Student: An isoleucine sits in a loop on a threonine-rich face of our target, amylopullulanase from Pelotomaculum. How does an antibody Fv meet that surface?

The target sequence, possibly a single domain: MSLTWTAVTGATSYNVKRANTAGGSYTTLATIVTETNYSDTIITNGTTYYYVVTAVNANGESGNSNEVSVTPQEPQPGSPTVYRLQQTMLK

The starting Fv: VH: QVQLQESGPGLVAPSQSLSITCTVSGFSLTSVAVNWVRQPPGKGLEWLGMILKNGATIYNSALKSRLSISKDNSKSQVFLKMNSLHTDDTARYYCARGKSRSLDYWGQGTTVTVSS VL: DIVLTQSPASLSASVGETVTITCRASGNIYNNLAWYQQKQGKSPQLLVYYANNLADGVPSRFSGSGSGTQYSLKINSLQPDDFGSYYCQHFFKRLTFGGGTKLEIK

Backbone model:
């Protein structure tokens, strides 16, 4: 399962976060993500996951992006799922 | 094609400083992070630190007081400096490109021997 | 910091066998795990990223698996070119390597 987002001008890296509840308590899956994509391979088919991303620069970490909800299905060979997050504002 | 190549002093005396240059091609230092890794003879890999696309650095916490990583984006060069060398710093030193939270391209490494 | 423990430290196997190498993390690393192959006298080469994605050009007889704190690299039908050392790697805030596993011909 892959996430993508539009690069934020001035960002040096991103943090990727996941929750099991909409708007809920996010767990940080990765920090210092230097690309605008991330692969989350810790998924259970039929479980809904909620993702946000934040942008980071020398001044700190932004607020959350939009939240994306994902309910993975049984994977088929060669058919990866890609989800898109919208850009968040840097402080 | 992506390439990284290390160039270092070979032999250095204890208590002196080590300086190694990583010259890259096929990608821009403004778009990716570059990492430094060393390997003592017959031993495993040890990460030293990285420099992010904006020039910010992150170091191995055990070595932070002796390390400095910098770069010159226009020359496509990344620099490693290590102070106060010990014989235990004898190793093959690599630079490697960061991608997908891993190191996808490595230089061939340069051997540094710390000896009197 | 997260510590990665590889097992076994060394392994002998014959061409055509299937082997499994394990990497255990001291805390949850959320599949942020890579595997590398290093042949004698050569630089490491990336095999697997995000625990189970093969890097470009890596033969399909290699596969990565695991979650949480326990991860594995499986090599089906060993070829002569597969002998060497294998390292796992984690990256969250800092990057760390496992101690390595040496795979030798029997």
């Amino acid at each position: 399962m892959s996430l993508t987002w539009t690069a934020v001008t001035g960002a040096t890296s991103y943090n990727v976060k996941r929750a099991n509840t909409a708007g809920g308590s996010y767990t940080t899956l990765a920090t210092i993500v230097t690309e605008t994509n991330y692969s989350d391979t810790i998924i259970t088919n039929g479980t809904t996951y909620y993702y946000v991303v934040t942008a980071v620069n020398a001044n700190g970490e932004s607020g959350n992006s939009n939240e994306v909800s994902v309910t993975p299905q049984e994977p088929q060979p060669g058919s990866p799922t890609v989800y898109r997050l919208q850009q968040t504002m840097l402080k | 094609q992506v390439q990284l190549q290390e160039s270092g002093p070979g032999l250095v005396a204890p208590s002196q400083s080590l300086s190694i240059t990583c010259t890259v091609s096929g990608f821009s230092l403004t778009s990716v992070a570059v990492n430094w890794v060393r390997q003592p003879p017959g031993k495993g890999l040890e990460w030293l630190g990285m420099i992010l696309k904006n020039g910010a650095t992150i170091y191995n916490s055990a070595l932070k007081s002796r390390l400095s990583i910098s770069k010159d984006n226009s020359k496509s060069q990344v620099f490693l400096k290590m102070n106060s060398l010990h014989t235990d710093d004898t190793a093959r030193y690599y630079c490697a490109r960061g991608k997908s939270r891993s190191l996808d391209y490595w230089g061939q490494g340069t051997t540094v021997t710390v000896s009197s | 910091d997260i510590v990665l423990t590889q097992s076994p430290a060394s392994l002998s196997a014959s061409v055509g066998e299937t082997v499994t190498i394990t990497c255990r993390a001291s805390g949850n690393i959320y599949n942020n795990l890579a595997w590398y192959q290093q042949k004698q006298g050569k630089s490491p080469q990336l095999l697997v990223y995000y625990a189970n994605n093969l890097a470009d050009g890596v033969p399909s007889r290699f596969s990565g698996s695991g979650s949480g704190t326990q991860y594995s690299l499986k090599i089906n039908s060993l070829q002569p070119d597969d002998f060497g050392s294998y390292y796992c790697q984690h990256f969250f805030k800092r990057l760390t390597f496992g101690g390595g596993t040496k795979l030798e011909i029997k």

Tutor: Every structure and outcome here comes from computation, with no affinity measured. HC and LC mark the binder's heavy and light chains, and numbering runs sequentially along each chain. That isoleucine, target Ile32, meets HC Leu52, HC Ile58 and LC Phe91. Nearby, the light chain's loops cover target Thr27 to Thr31 and the stretch around Tyr38.

Student: LC Tyr50 lies against target Tyr38 and Ser39, and its backbone hydrogen-bonds to Thr41. What does LC Y50R do?

Tutor: Predicted binding is reduced. Arginine bonds to target Ser39, but the old contacts go, as do hydrogen bonds from HC Arg101 to target Ile32 and LC Asn32 to target Tyr38. A charge may suit this uncharged patch poorly.

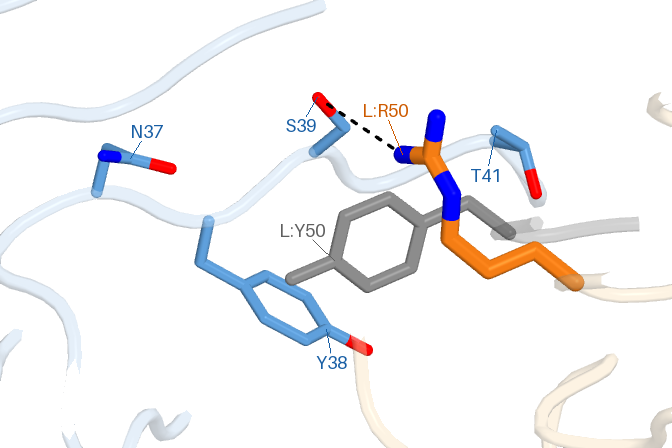
LC Y50R beside target Tyr38, Ser39 and Thr41, with the old side chain gray, the new one orange and target residues blue. Here and below, any dashes link polar atoms that lie close in one sampled model; the text follows the consensus of the predictions, so the two can differ.

Student: And LC N52Y, where asparagine rests on target Thr41?

Tutor: It is predicted to be tolerated, without gain, so it is not kept. Tyrosine touches the same threonine and finds no further partner.

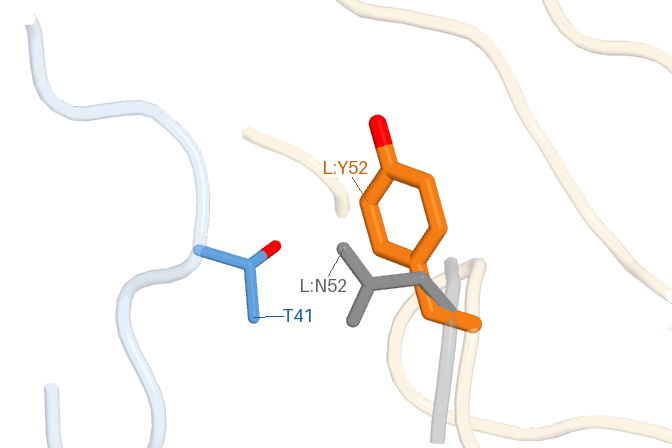
LC N52Y beside target Thr41.

Student: LC Tyr30, in CDR-L1, covers target Thr27, Leu29 and Ile42. How does LC Y30I fare?

Tutor: Predicted binding is sharply reduced, and the Fv cannot be placed reliably. Perhaps a short, branched side chain cannot span that patch as the ring does.

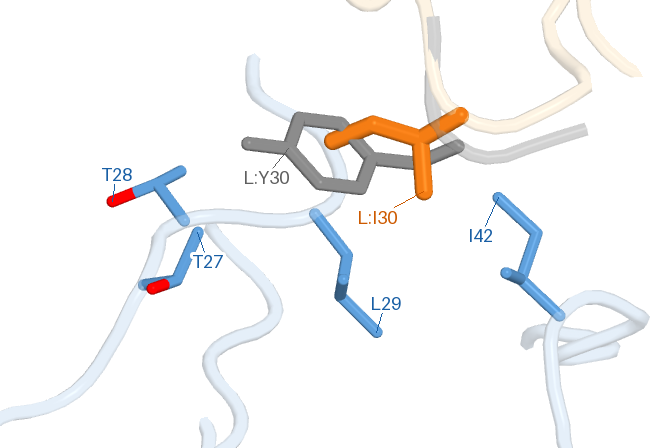
LC Y30I with target Thr27, Leu29 and Ile42.

Student: HC Arg101, in CDR-H3, touches target Ala30 and Tyr38 and bonds to the backbone of Thr31 and Ile32. What about HC R101K?

Tutor: Predicted binding is essentially unchanged. Lysine retains only the bond to target Thr31, suggesting that arginine's other contacts are dispensable.

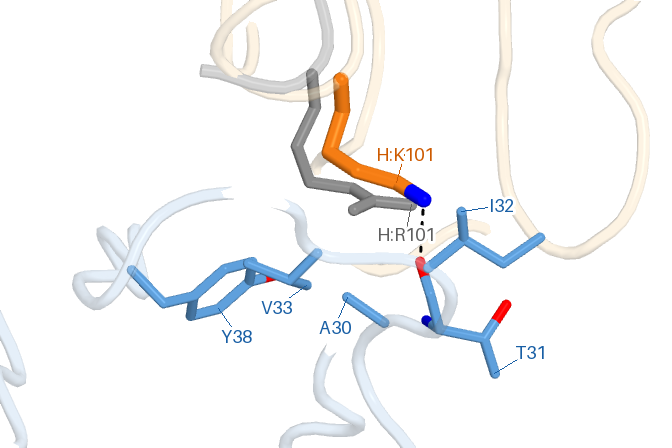
HC R101K with target Ala30, Thr31, Ile32 and Tyr38.

Student: HC L52F replaces the CDR-H2 leucine against target Ile32. What follows?

Tutor: The edit is predicted to be advantageous, and this variant becomes the running best. Phenylalanine reaches target Thr12 and Thr34 as well as Ile32, plausibly because a broad ring can cover threonine methyl groups too. HC Asn54 gains a hydrogen bond to target Thr12, although HC Arg101 loses its bonds to the target backbone.

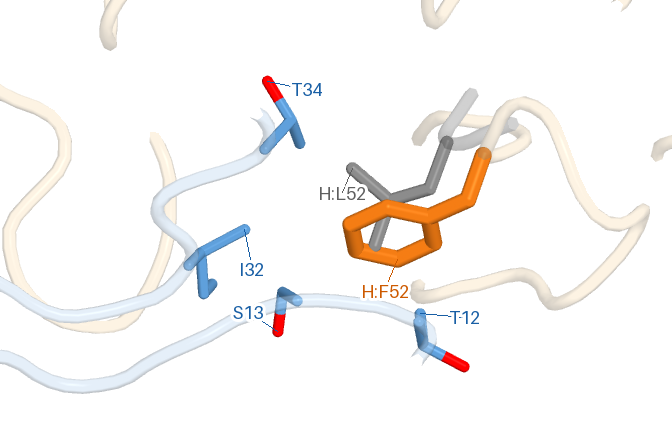
HC L52F among target Thr12, Ile32 and Thr34.

Student: HC F52W/LC Y30L changes that new ring and the tyrosine now lying on target Thr27 and Leu29. How does it compare?

Tutor: It is predicted to be severely damaging, leaving no trustworthy arrangement. Losing LC Tyr30 could suffice, given the isoleucine variant, so tryptophan cannot be judged separately.

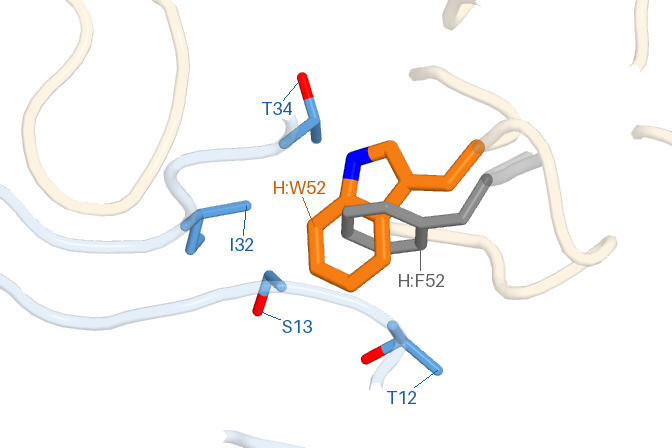
HC F52W with target Thr12, Ile32 and Thr34.

Student: What if that tyrosine alone changes, through LC Y30D?

Tutor: Predicted binding is greatly reduced, with no dependable contacts to read. Aspartate is small and costly to bury against target Leu29. Since nonpolar isoleucine also fares badly, the ring's size and shape probably matter.

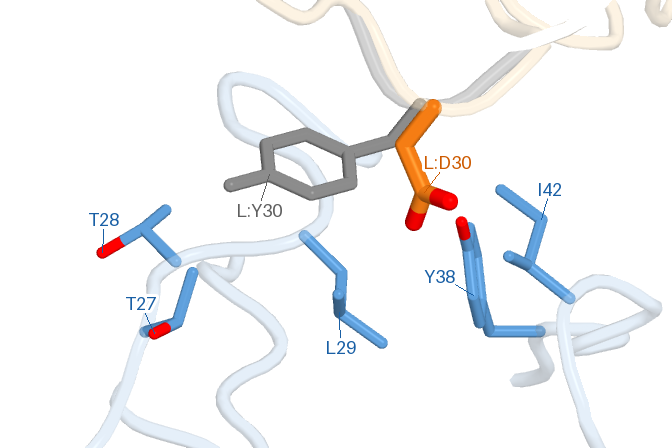
LC Y30D laid onto the earlier design's pose, near target Thr27, Leu29 and Ile42.

Student: HC Ser100 hydrogen-bonds through its backbone to target Glu35. What happens with HC S100N?

Tutor: Predicted binding stays about level. The bond persists, as one made by the main chain can when the side chain changes.

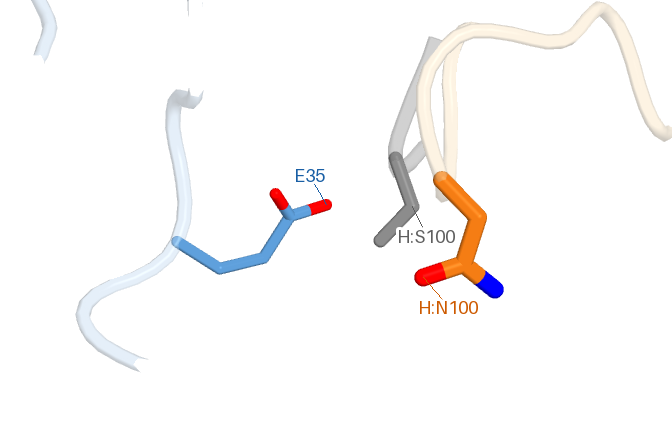
HC S100N beside target Glu35.

Student: HC Ala33, in CDR-H1, has no consistent target contact. What comes of HC A33V?

Tutor: Predicted binding is improved, and valine joins the running best. It reaches target Thr34, apparently filling space that alanine leaves empty, though HC Asn54 loses its bond to target Thr12.

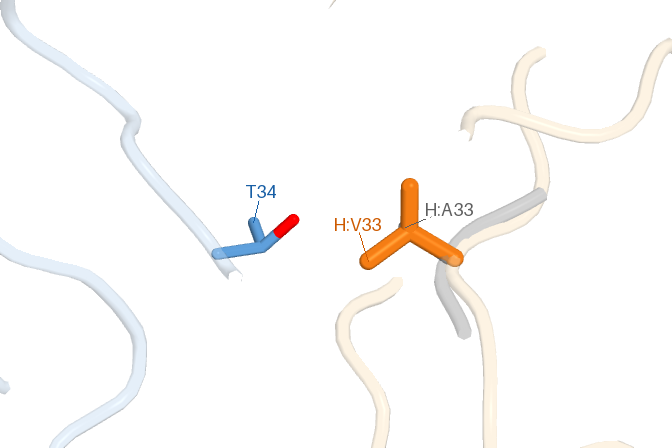
HC A33V beside target Thr34.

Student: HC Met50 touches target Ile32, while HC Phe52 spans target Thr12, Ile32 and Thr34. What about HC M50K/F52H?

Tutor: The pair is predicted to be highly damaging, and no convincing complex emerges. Surrounding an isoleucine with charged and polar groups is a likely cause, but neither edit is isolated.

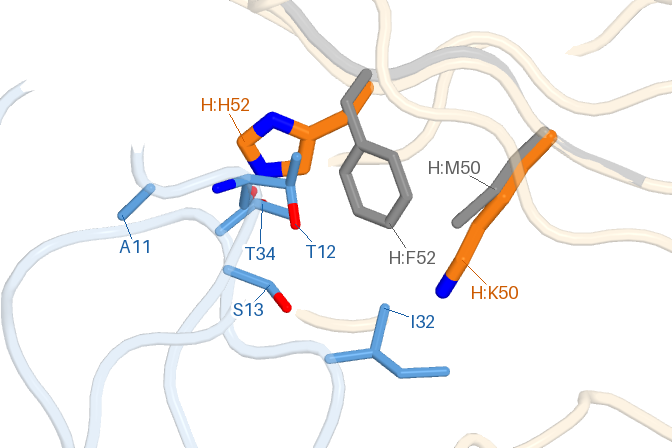
HC M50K/F52H laid onto the earlier design's pose, near target Thr12, Ile32 and Thr34.

Student: LC I29V/L33F alters CDR-L1 residues that make no lasting contact with the target. What is the result?

Tutor: Together they are predicted to be advantageous, and both carry forward. Neither new residue gains a steady contact. Elsewhere, HC Asn54 regains its bond to target Thr12, HC Ile58 replaces HC Met50 against target Ile32, and HC Arg101 loses a salt bridge to target Glu35. Internal repacking may shift the fit, but the contacts give no clear explanation.

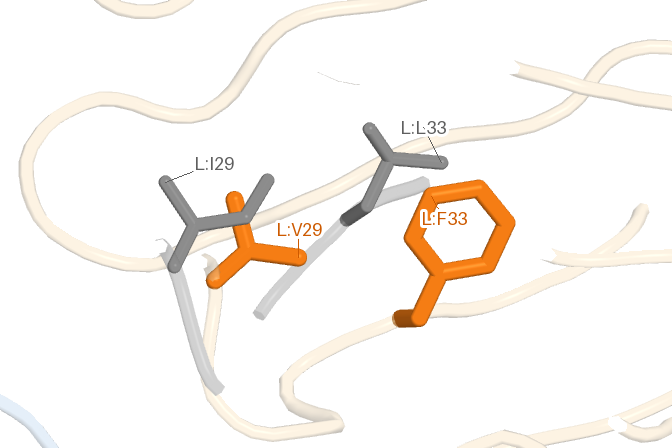
LC I29V/L33F, with no target residue close enough to draw.

Student: HC Lys53 now bonds to the backbone of target Thr34. And HC K53L?

Tutor: Predicted binding hardly moves. Leucine only grazes that threonine, so the lost bond seems to contribute little. Lysine stays.

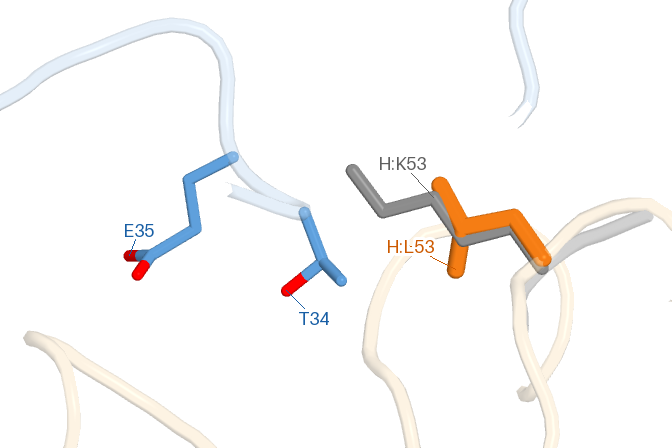
HC K53L near target Thr34 and Glu35.

Student: Consider HC R101Q/LC N53T/LC R94S. HC Arg101 currently bonds to the backbone of target Thr31 and Ile32 and touches Val33 and Tyr38. LC Asn53 brushes target Thr41, and LC Arg94 has no regular target partner.

Tutor: Predicted binding is improved, making this the running best. HC Gln101 keeps the bond to target Thr31, LC Thr53 still brushes target Thr41, and LC Ser94 remains unengaged. LC Phe92 gains contact with target Thr28, while its backbone bond to target Thr31 passes to LC Lys93. Shedding bulky, charged arginines may let the loops settle, but no single edit can take the credit.

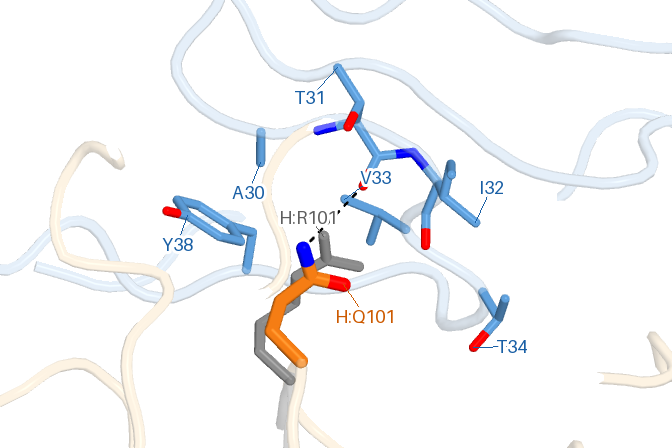
HC R101Q with target Thr31, Ile32, Val33 and Tyr38.

Student: HC Lys99 only skims target Glu35. What does HC K99R change?

Tutor: The swap is predicted to be tolerated, with no benefit. Arginine is just as marginal there, forming no steady salt bridge despite the opposite charges.

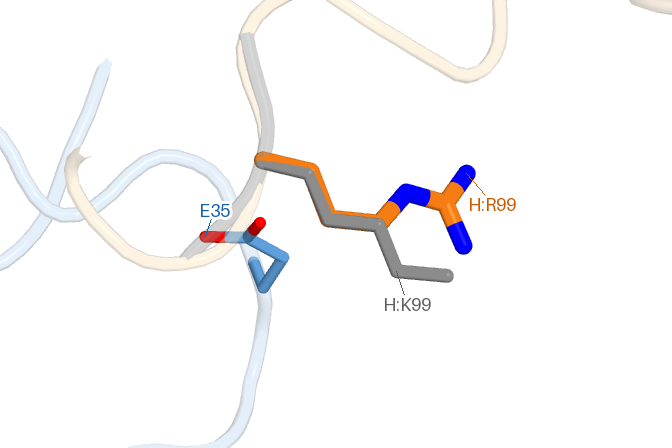
HC K99R near target Glu35.

Student: How about HC N54E/LC Y50R/LC F91V? HC Asn54 bonds to target Thr12, LC Tyr50 meets target Tyr38, Ser39 and Thr41, and LC Phe91 leans on target Ile32.

Tutor: This variant is predicted to be damaging. Glutamate loses the bond and just reaches target Ala11, arginine touches only target Ser39, and valine still meets target Ile32. LC Y50R is unfavorable alone in the starting design, so it is a plausible cause, though the others may contribute.

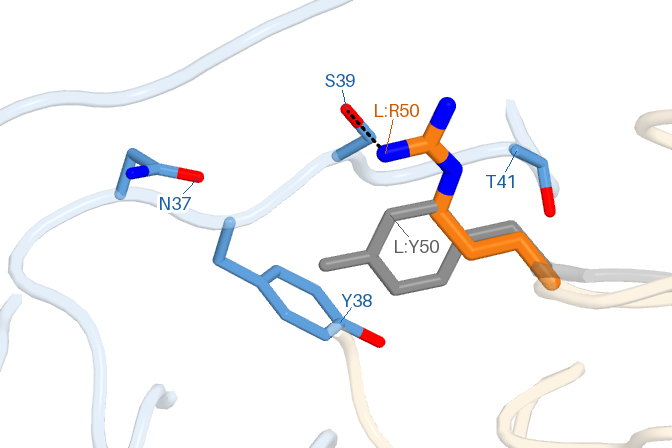
LC Y50R with target Tyr38, Ser39 and Thr41.

Student: And LC Y50L, at that same tyrosine over target Tyr38?

Tutor: Predicted binding is roughly unchanged, although leucine makes only glancing contact with target Tyr38, Ser39 and Thr41. The trouble with arginine therefore seems to be its charge or length more than the missing ring. Tyrosine stays.

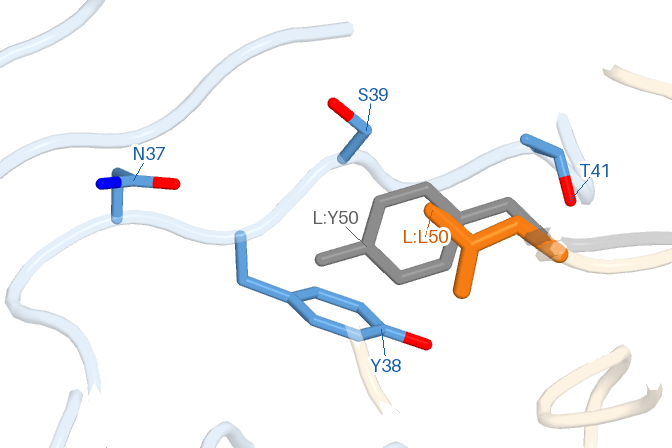
LC Y50L with target Tyr38, Ser39 and Thr41.

Student: HC S100A trims the serine whose backbone bonds to target Glu35. How does it do?

Tutor: Alanine is predicted to be tolerated, without advantage. The bond survives, as with asparagine, suggesting that the serine hydroxyl is unnecessary.

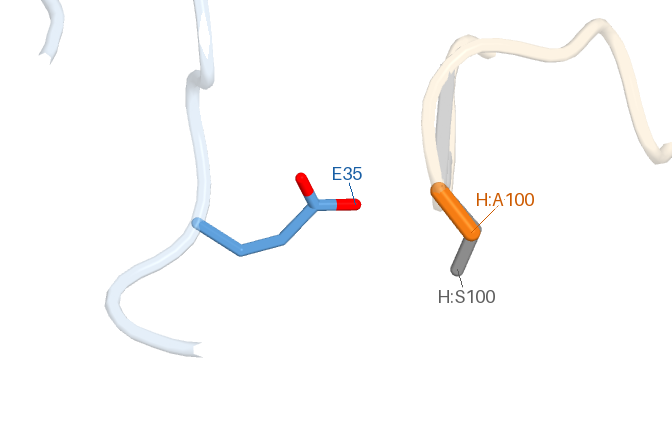
HC S100A beside target Glu35.

Student: Which design is best overall?

Tutor: The one carrying HC A33V/L52F/R101Q and LC I29V/L33F/N53T/R94S. Its predicted binding is greatly improved over the start, and its interface is modelled with confidence.

Its sequence: VH: QVQLQESGPGLVAPSQSLSITCTVSGFSLTSVVVNWVRQPPGKGLEWLGMIFKNGATIYNSALKSRLSISKDNSKSQVFLKMNSLHTDDTARYYCARGKSQSLDYWGQGTTVTVSS VL: DIVLTQSPASLSASVGETVTITCRASGNVYNNFAWYQQKQGKSPQLLVYYANTLADGVPSRFSGSGSGTQYSLKINSLQPDDFGSYYCQHFFKSLTFGGGTKLEIK

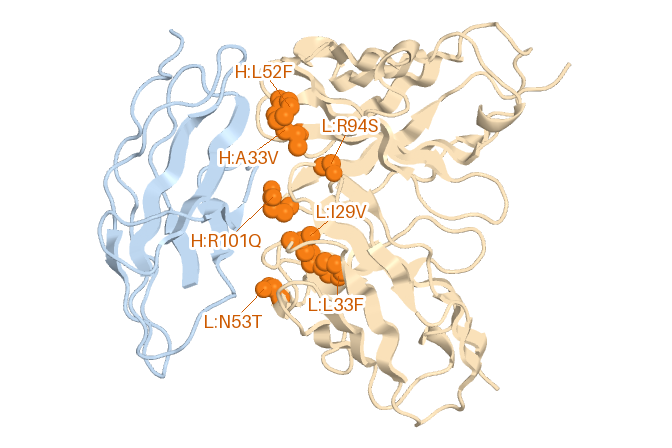
The final complex, with the target pale blue, the binder pale orange and side chains that differ from the start as orange spheres.

Student: So what does this target want from a binder?

Tutor: The predictions favor nonpolar cover over two patches. Around target Ile32, Thr12 and Thr34, that means phenylalanine at HC 52 and valine at HC 33, alongside HC Met50, HC Ile58 and LC Phe91. Over target Thr27, Leu29 and Ile42, it means tyrosine at LC 30, with LC Phe92 along the same strand as Leu29.

Neutral amides supply hydrogen bonds around them: HC Asn54 to target Thr12, HC Gln101 to the backbone of target Thr31, LC Asn31 to target Thr41 and LC Asn32 to target Tyr38. The supporting pair LC Val29 and Phe33 is favored too, while HC 53, 99 and 100 and LC 52 accept the replacements tried, and LC 50 takes tyrosine or leucine. The predictions argue against smaller, nonaromatic residues at LC 30, arginine at LC 50, and making HC 50 and 52 charged or polar together.